# Tuning a helical minibinder against a plant nucleoplasmin-like domain

The target is a nucleoplasmin-like domain-containing protein from flowering plants (Mesangiospermae), and the binder is a 94-residue minibinder.

Target sequence: MEFWGLEVKPGGSVKCAPGDDYIVHLSQAALGESKKAGDNAIMYVKVGDQKLAIGTLSADKYPQIQFDLVFEKEFELSHTSKAASVFFSGYKVLQPAEGDEYP

Starting binder: GDEELERLLDELDRMAREEARAEGVDEEVFEAFAGQQRRRMRAILEVQLRRLRRRPGLGEAEIERRLRGAFLYLAEDFIDMLLAQAKALQAARQ

A model of the two together, with the target as the first chain:
Amino acid sequence: MEFWGLEVKPGGSVKCAPGDDYIVHLSQAALGESKKAGDNAIMYVKVGDQKLAIGTLSADKYPQIQFDLVFEKEFELSHTSKAASVFFSGYKVLQPAEGDEYP
Amino acid sequence: GDEELERLLDELDRMAREEARAEGVDEEVFEAFAGQQRRRMRAILEVQLRRLRRRPGLGEAEIERRLRGAFLYLAEDFIDMLLAQAKALQAARQ
């Protein structure tokens, strides 16, 4: 099990692929520094053709949100802040192929 | 099934608490991370449980044996991670 994390810059998006025999546990997101008072970031995840809002960060009240989201396939993270990055983190975990057992 | 998952999560809590005590982690600090550790292990094991249930020919006993195998593989890493976080918080309070 290893640390996993990435930065999504203002207005940006990042694709992440766990890889064969791995899953990613997305554990938290934090809003980076912003010069915009009252800045908000609506966070989205896209899996296949489906894009879903997963939460809203705010500089004033909720600069960090915890998740328990698990991804077995490629996913794409994005957010709506044009003034700050959002830092996503969690861990990458072994999930053996079907028919195989854990070591 | 779901009952075995809860038993494994209870076992994780017990194992982590015993190791935290052995390493001098304050109970209050341990409790700050115990809930999140349990939720994270549940999320991972639920993925494995769903994959096992989709396989034809696996009986409940075999599904539970394999789920326990996944738990045993992951448990030490989860406990180590909790202890690292707890020790960092204790150090920061000084």

The site combines a strand surface (target I23, H25, V70, Y91 and V93), the target's N-terminal M1, and an acidic tail running from Q95 to P103. Binder helix 2 lies across the strands and reaches the start of the tail. Helix 3 meets target E101 and Y102 at one end and target M1 at the other.

The structures here are computed, and every gain or loss in binding is a prediction rather than a measurement. Each round makes one edit to the reference, meaning the best binder so far, and is judged against it.

## Round 1: A70S

A70S underperforms the reference in silico. The alanine on helix 3 rests against target Y102, while the serine variant has no reliable predicted pose. A hydroxyl may be a poor fit where a methyl group meets an aromatic ring.

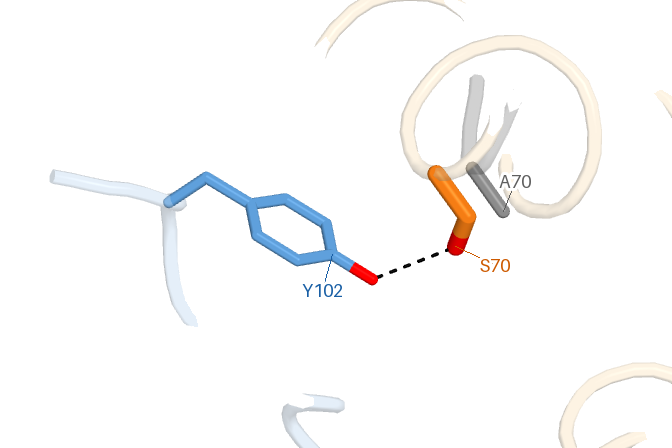
A70S beside target Y102, with the old side chain gray, the new one orange and target residues blue. Only one of the repeated predictions is pictured each time, with dashes for its possible hydrogen bonds; the description keeps to bonds found in a majority of the models.

## Round 2: R40A

R40A underperforms by a wide margin in silico. In this reference, the helix 2 arginine lies against target H25 and Y91 and hydrogen bonds to the latter. With alanine, the binder cannot be placed with confidence, suggesting that the starting interface depends on arginine's reach or polar tip.

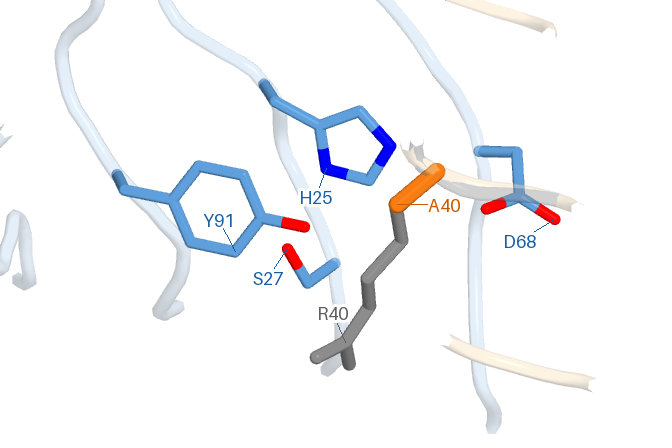
R40A overlaid on the earlier pose, with target H25, S27, D68 and Y91.

## Round 3: R65K

R65K performs about level with the reference in silico and is not kept. The helix 3 arginine forms a salt bridge with target E101, whereas lysine finds no lasting partner, and binder R66 also lets go of E101. Gains on helix 2 may compensate: the I44 backbone bonds to target Q95, V47 meets target I23, and R50 pairs with target E72.

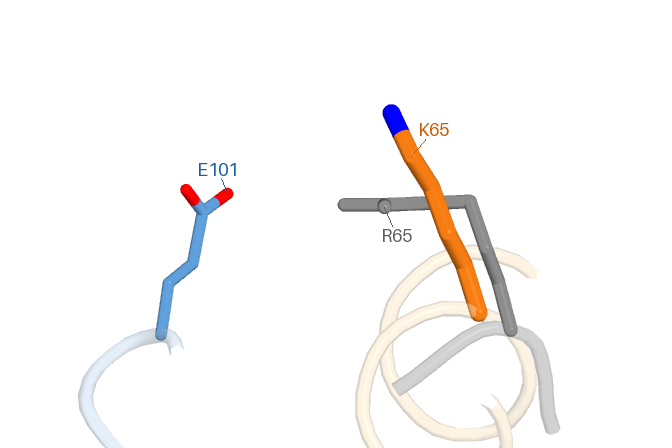
R65K near target E101.

## Round 4: R55Q

With R55Q, the binder underperforms badly in silico. This loop arginine only grazes target E98 and G99, yet the glutamine variant has no dependable pose. Such light contacts do not explain the loss, though longer-range attraction to the acidic tail might.

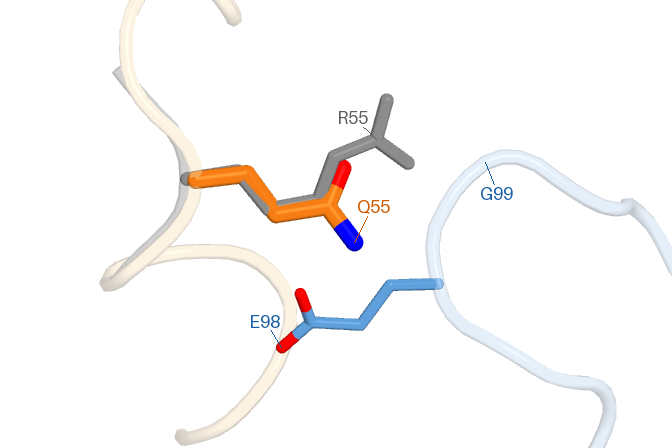
R55Q superimposed on the earlier pose, beside target E98 and G99.

## Round 5: G69L

G69L strongly underperforms in silico. The helix 3 glycine just brushes target Y102, and leucine leaves the docking uncertain. There may be too little room beside the tail for a bulky side chain.

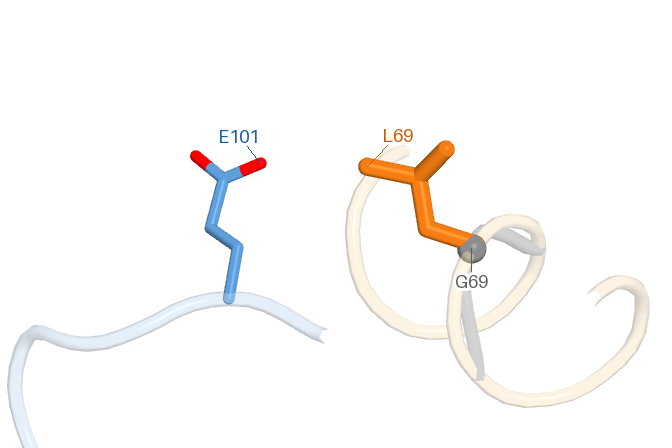
G69L placed on the earlier pose, near target E101.

## Round 6: R66M

In silico, R66M underperforms heavily. The arginine on helix 3 both lies along target E101 and forms a salt bridge with it, while the methionine variant yields no convincing complex. Methionine keeps much of the length, so the missing charge is the likelier problem.

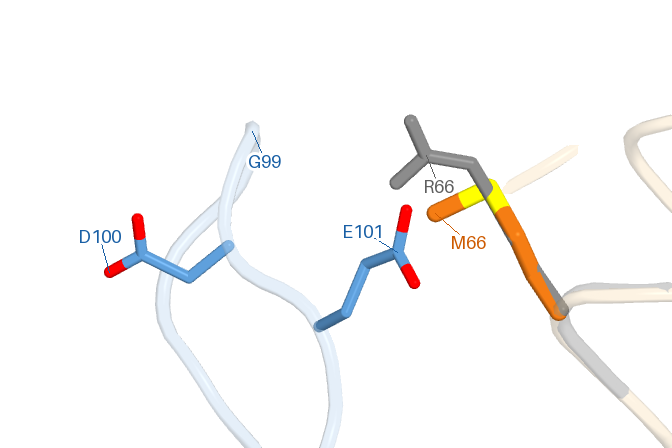
R66M overlaid on the earlier pose, with target G99, D100 and E101.

## Round 7: R40L

R40L underperforms severely in silico. Leucine could offer nonpolar surface to target H25 and Y91, but it cannot reproduce arginine's hydrogen bond to Y91, and no reliable pose emerges. On this background, hydrophobic bulk seems an inadequate substitute.

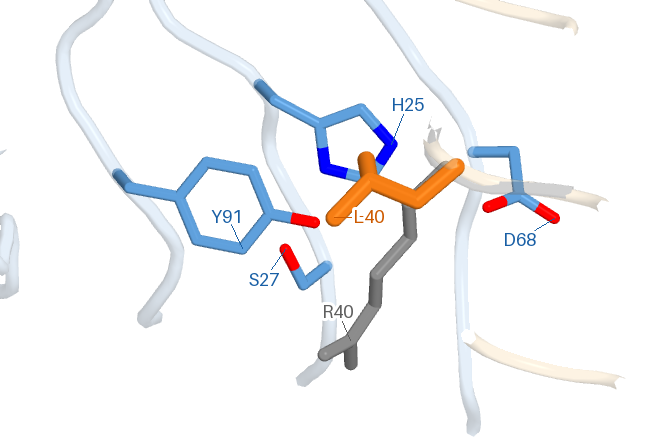
R40L set on the earlier pose, among target H25, S27, D68 and Y91.

## Round 8: F78E

The F78E variant greatly underperforms in silico. The phenylalanine on helix 3 sits against target M1, and with glutamate the binder's placement is uncertain. A carboxylate is costly to remove from water and probably makes a poor neighbor for the methionine side chain.

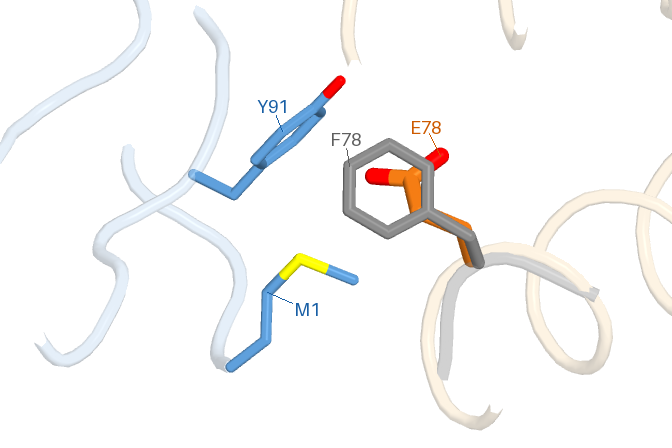
F78E overlaid on the earlier pose, with target M1 and Y91.

## Round 9: Q85E

Q85E outperforms in silico and becomes the new reference. The helix 3 glutamine has no consistent target contact, and glutamate only skims target Y91. Elsewhere, the binder's I44 backbone bonds to target Q95, V47 settles against the same residue, and Q48 bonds to the backbone of target D100. Binder M81 loses touch with target M1.

The benefit may be indirect, through better seating of helix 2 on the tail. The contact at position 85 does not account for it alone.

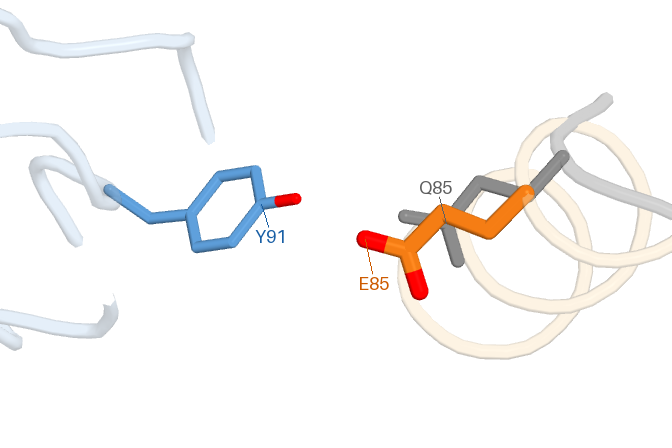
Q85E beside target Y91.

## Round 10: R51L

R51L, made on the Q85E reference, underperforms sharply in silico. Here the helix 2 arginine forms a salt bridge with target E72 and hydrogen bonds to the backbone of target Q95 and P96. Leucine's side chain can do neither, and the variant has no trustworthy pose. Arginine plausibly ties the tail to the body of the target.

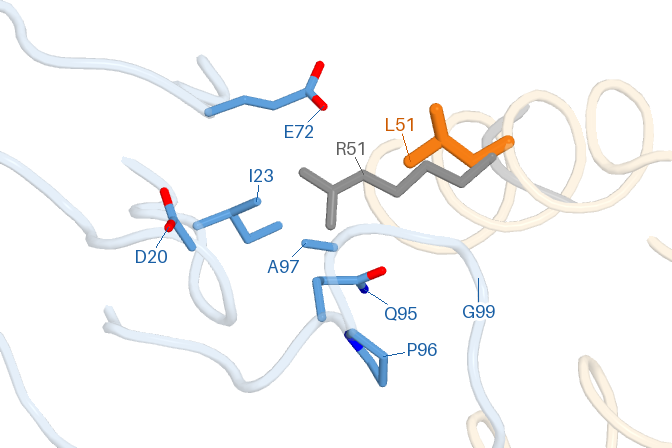
R51L on the earlier pose, with nearby target residues including E72, Q95 and P96.

## Round 11: R39Y

R39Y underperforms by a large margin in silico. The arginine on helix 2 pairs with target D68, while the tyrosine variant cannot be docked with confidence. A neutral ring probably cannot replace that charge pairing.

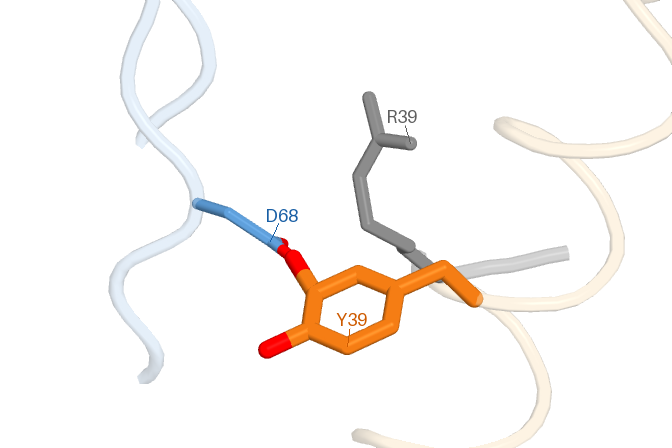
R39Y near target D68.

## Round 12: R50E

The charge reversal R50E underperforms heavily in silico. Helix 2 gives up a salt bridge with target E72, and the glutamate, likely repelled, has no steady partner. Binder I44, Q48 and R51 also lose hydrogen bonds to the tail. New packing of binder R40, I44 and F78 against target Y91 apparently does not make up the difference.

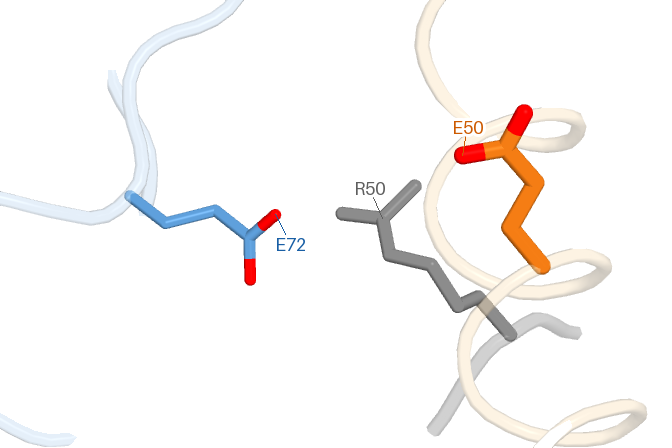
R50E near target E72.

## Round 13: M81W

M81W underperforms the reference in silico. The helix 3 methionine contacts target Y91, while tryptophan spreads across target M1, E2, F3 and Y91. The contacts do not explain the decline, and they show that a broader footprint need not improve predicted binding.

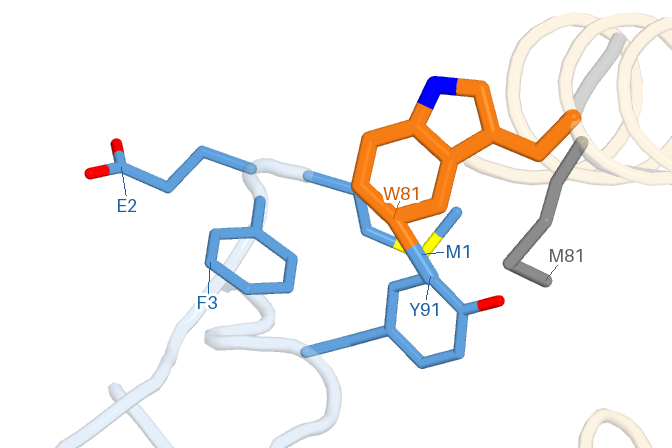
M81W with target M1, E2, F3 and Y91.

## Round 14: L74M

With L74M, the design underperforms in silico. Either side chain reaches target V93 from helix 3, and binder M81 regains target M1. However, binder I44 and V47 lose their contacts with target Q95, and Q48 loses its bond to target D100. Branched leucine may hold the helices in a better position than flexible methionine does.

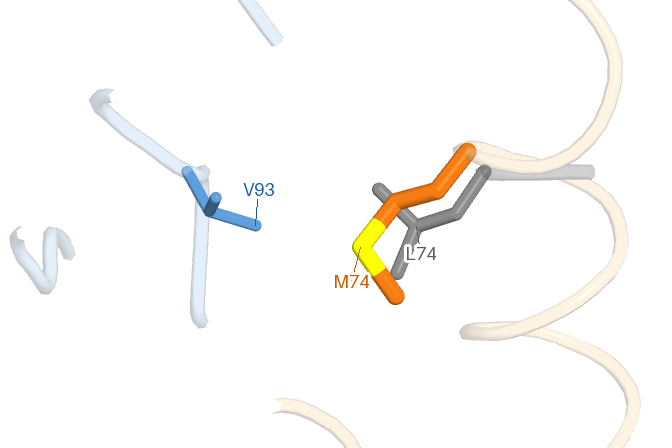
L74M against target V93.

## Round 15: F78W

F78W underperforms badly in silico. Phenylalanine's packing against target M1 gives way to an uncertain pose. Aromatic character alone is evidently insufficient, and the larger indole may not fit.

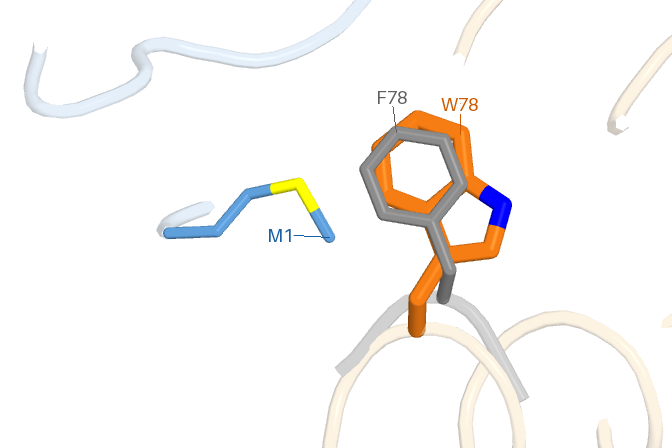
F78W superimposed on the earlier pose, beside target M1.

## Round 16: E62K

In silico, E62K strongly underperforms. The helix 3 glutamate sits near the like charge of target E101, so a reversal looks attractive on paper. Yet lysine makes no lasting contact, and binder I44, V47 and Q48 lose the same tail contacts as with L74M. Why is unclear, although E62 might help organize the binder's own nearby arginines.

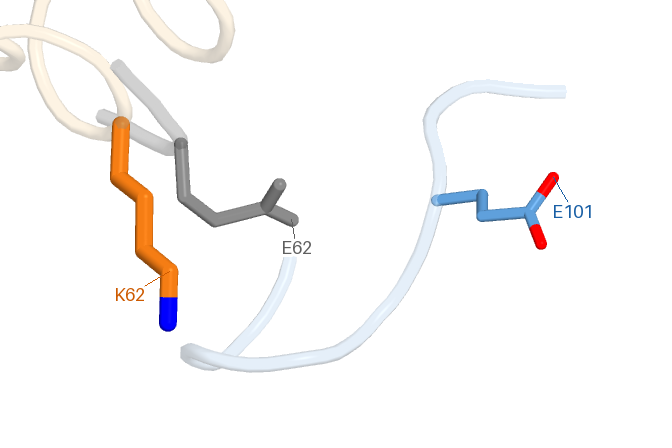
E62K near target E101.

## Round 17: F78T

F78T underperforms by a wide margin in silico. Small, polar threonine replaces the ring that meets target M1, and no dependable complex is predicted. Together with glutamate and tryptophan, this suggests that phenylalanine's shape and nonpolar character both matter, possibly for the binder's own packing too.

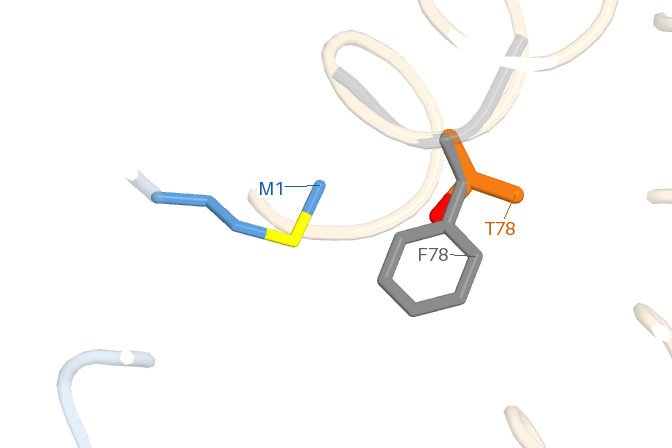
F78T placed on the earlier pose, beside target M1.

## Round 18: Q48Y

Q48Y outperforms the reference in silico and is carried forward with Q85E. The helix 2 glutamine touches target Y102 and bonds to the backbone of target D100, whereas tyrosine lies against both target Q95 and Y102. Binder R51 trades a hydrogen bond to the Q95 backbone for one to its side chain, and binder I44 and V47 lose their Q95 contacts. The broad ring may give the tail a surface that outweighs those losses.

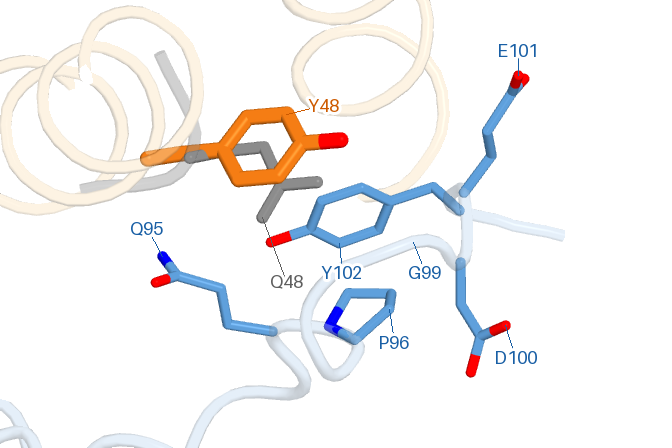
Q48Y among target Q95, P96, G99, D100, E101 and Y102.

## Round 19: R40A

R40A, now made alongside Q85E and Q48Y, outperforms in silico and is kept. In this reference the arginine contacts only target H25, without the Y91 interactions it has in round 2, and alanine preserves the H25 contact. Binder I44 and V47 regain target Q95 and Y48 adds target G99, while R55 stops packing against target E98.

The same edit thus gives opposite results on two backgrounds. A reasonable reading is that once arginine no longer engages target Y91, trimming it costs little and lets helix 2 settle.

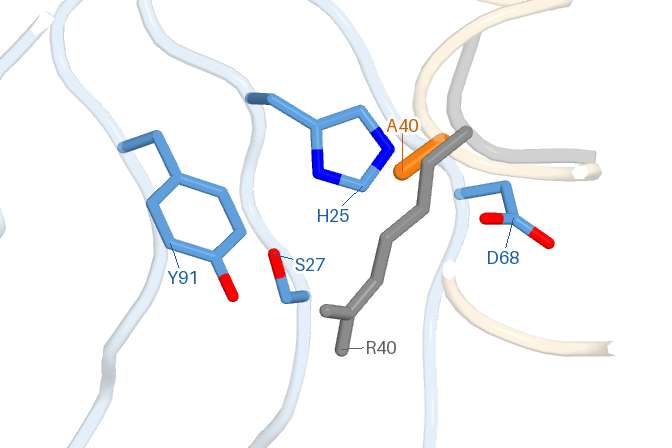
R40A with target H25, S27, D68 and Y91.

## The resulting design

The best design carries R40A, Q48Y and Q85E. It far outperforms the starting binder in silico, and its interface is predicted with confidence.

Final binder: GDEELERLLDELDRMAREEARAEGVDEEVFEAFAGQQRRAMRAILEVYLRRLRRRPGLGEAEIERRLRGAFLYLAEDFIDMLLAEAKALQAARQ

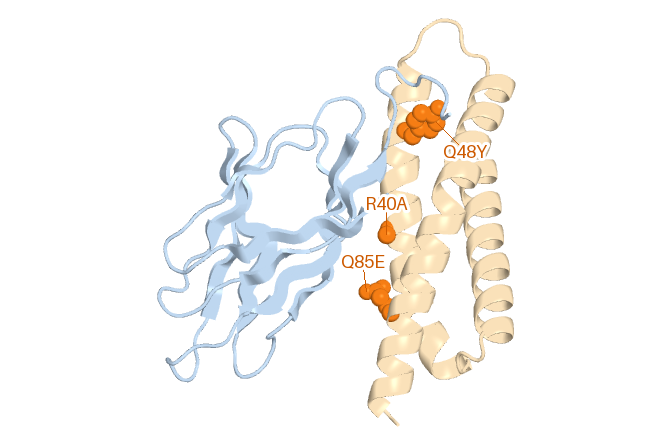
The whole final complex, with the target pale blue, the binder pale orange and the side chains from R40A, Q48Y and Q85E as orange spheres.

## What this target wants from a binder

The predictions favor a binder that holds the acidic tail with both arginines and nonpolar surfaces. Binder R51 links target E72 to Q95 and P96, R55 reaches target E98 and D100, and R65 and R66 pair with target E101. Lysine is tolerated at binder position 65. Around target Y102, the favored binder residues are aromatic Y48 and Y73, leucine at 74, and small G69 and A70.

Over the strands and N-terminus, the modelled interface is mostly hydrophobic. Binder I44 covers target I23, H25 and V93, V47 meets target V70, and F78 and M81 sit against target M1. I44, V47 and Y73 are never edited, so their roles rest on contacts alone. Glutamate is favored over glutamine at binder position 85, while alanine at 40 is seen to help only with E85 and Y48 present.

The predictions argue against removing positive charge at binder positions 39, 50, 51, 55 or 66, although R39 and R50 are not among the final contacts. They also disfavor reversing the charge at 62, adding bulk at 69 or 81, putting serine at 70 or methionine at 74, and replacing F78 with a charged, small polar or larger side chain. As position 40 shows, such preferences can shift when the rest of the interface changes.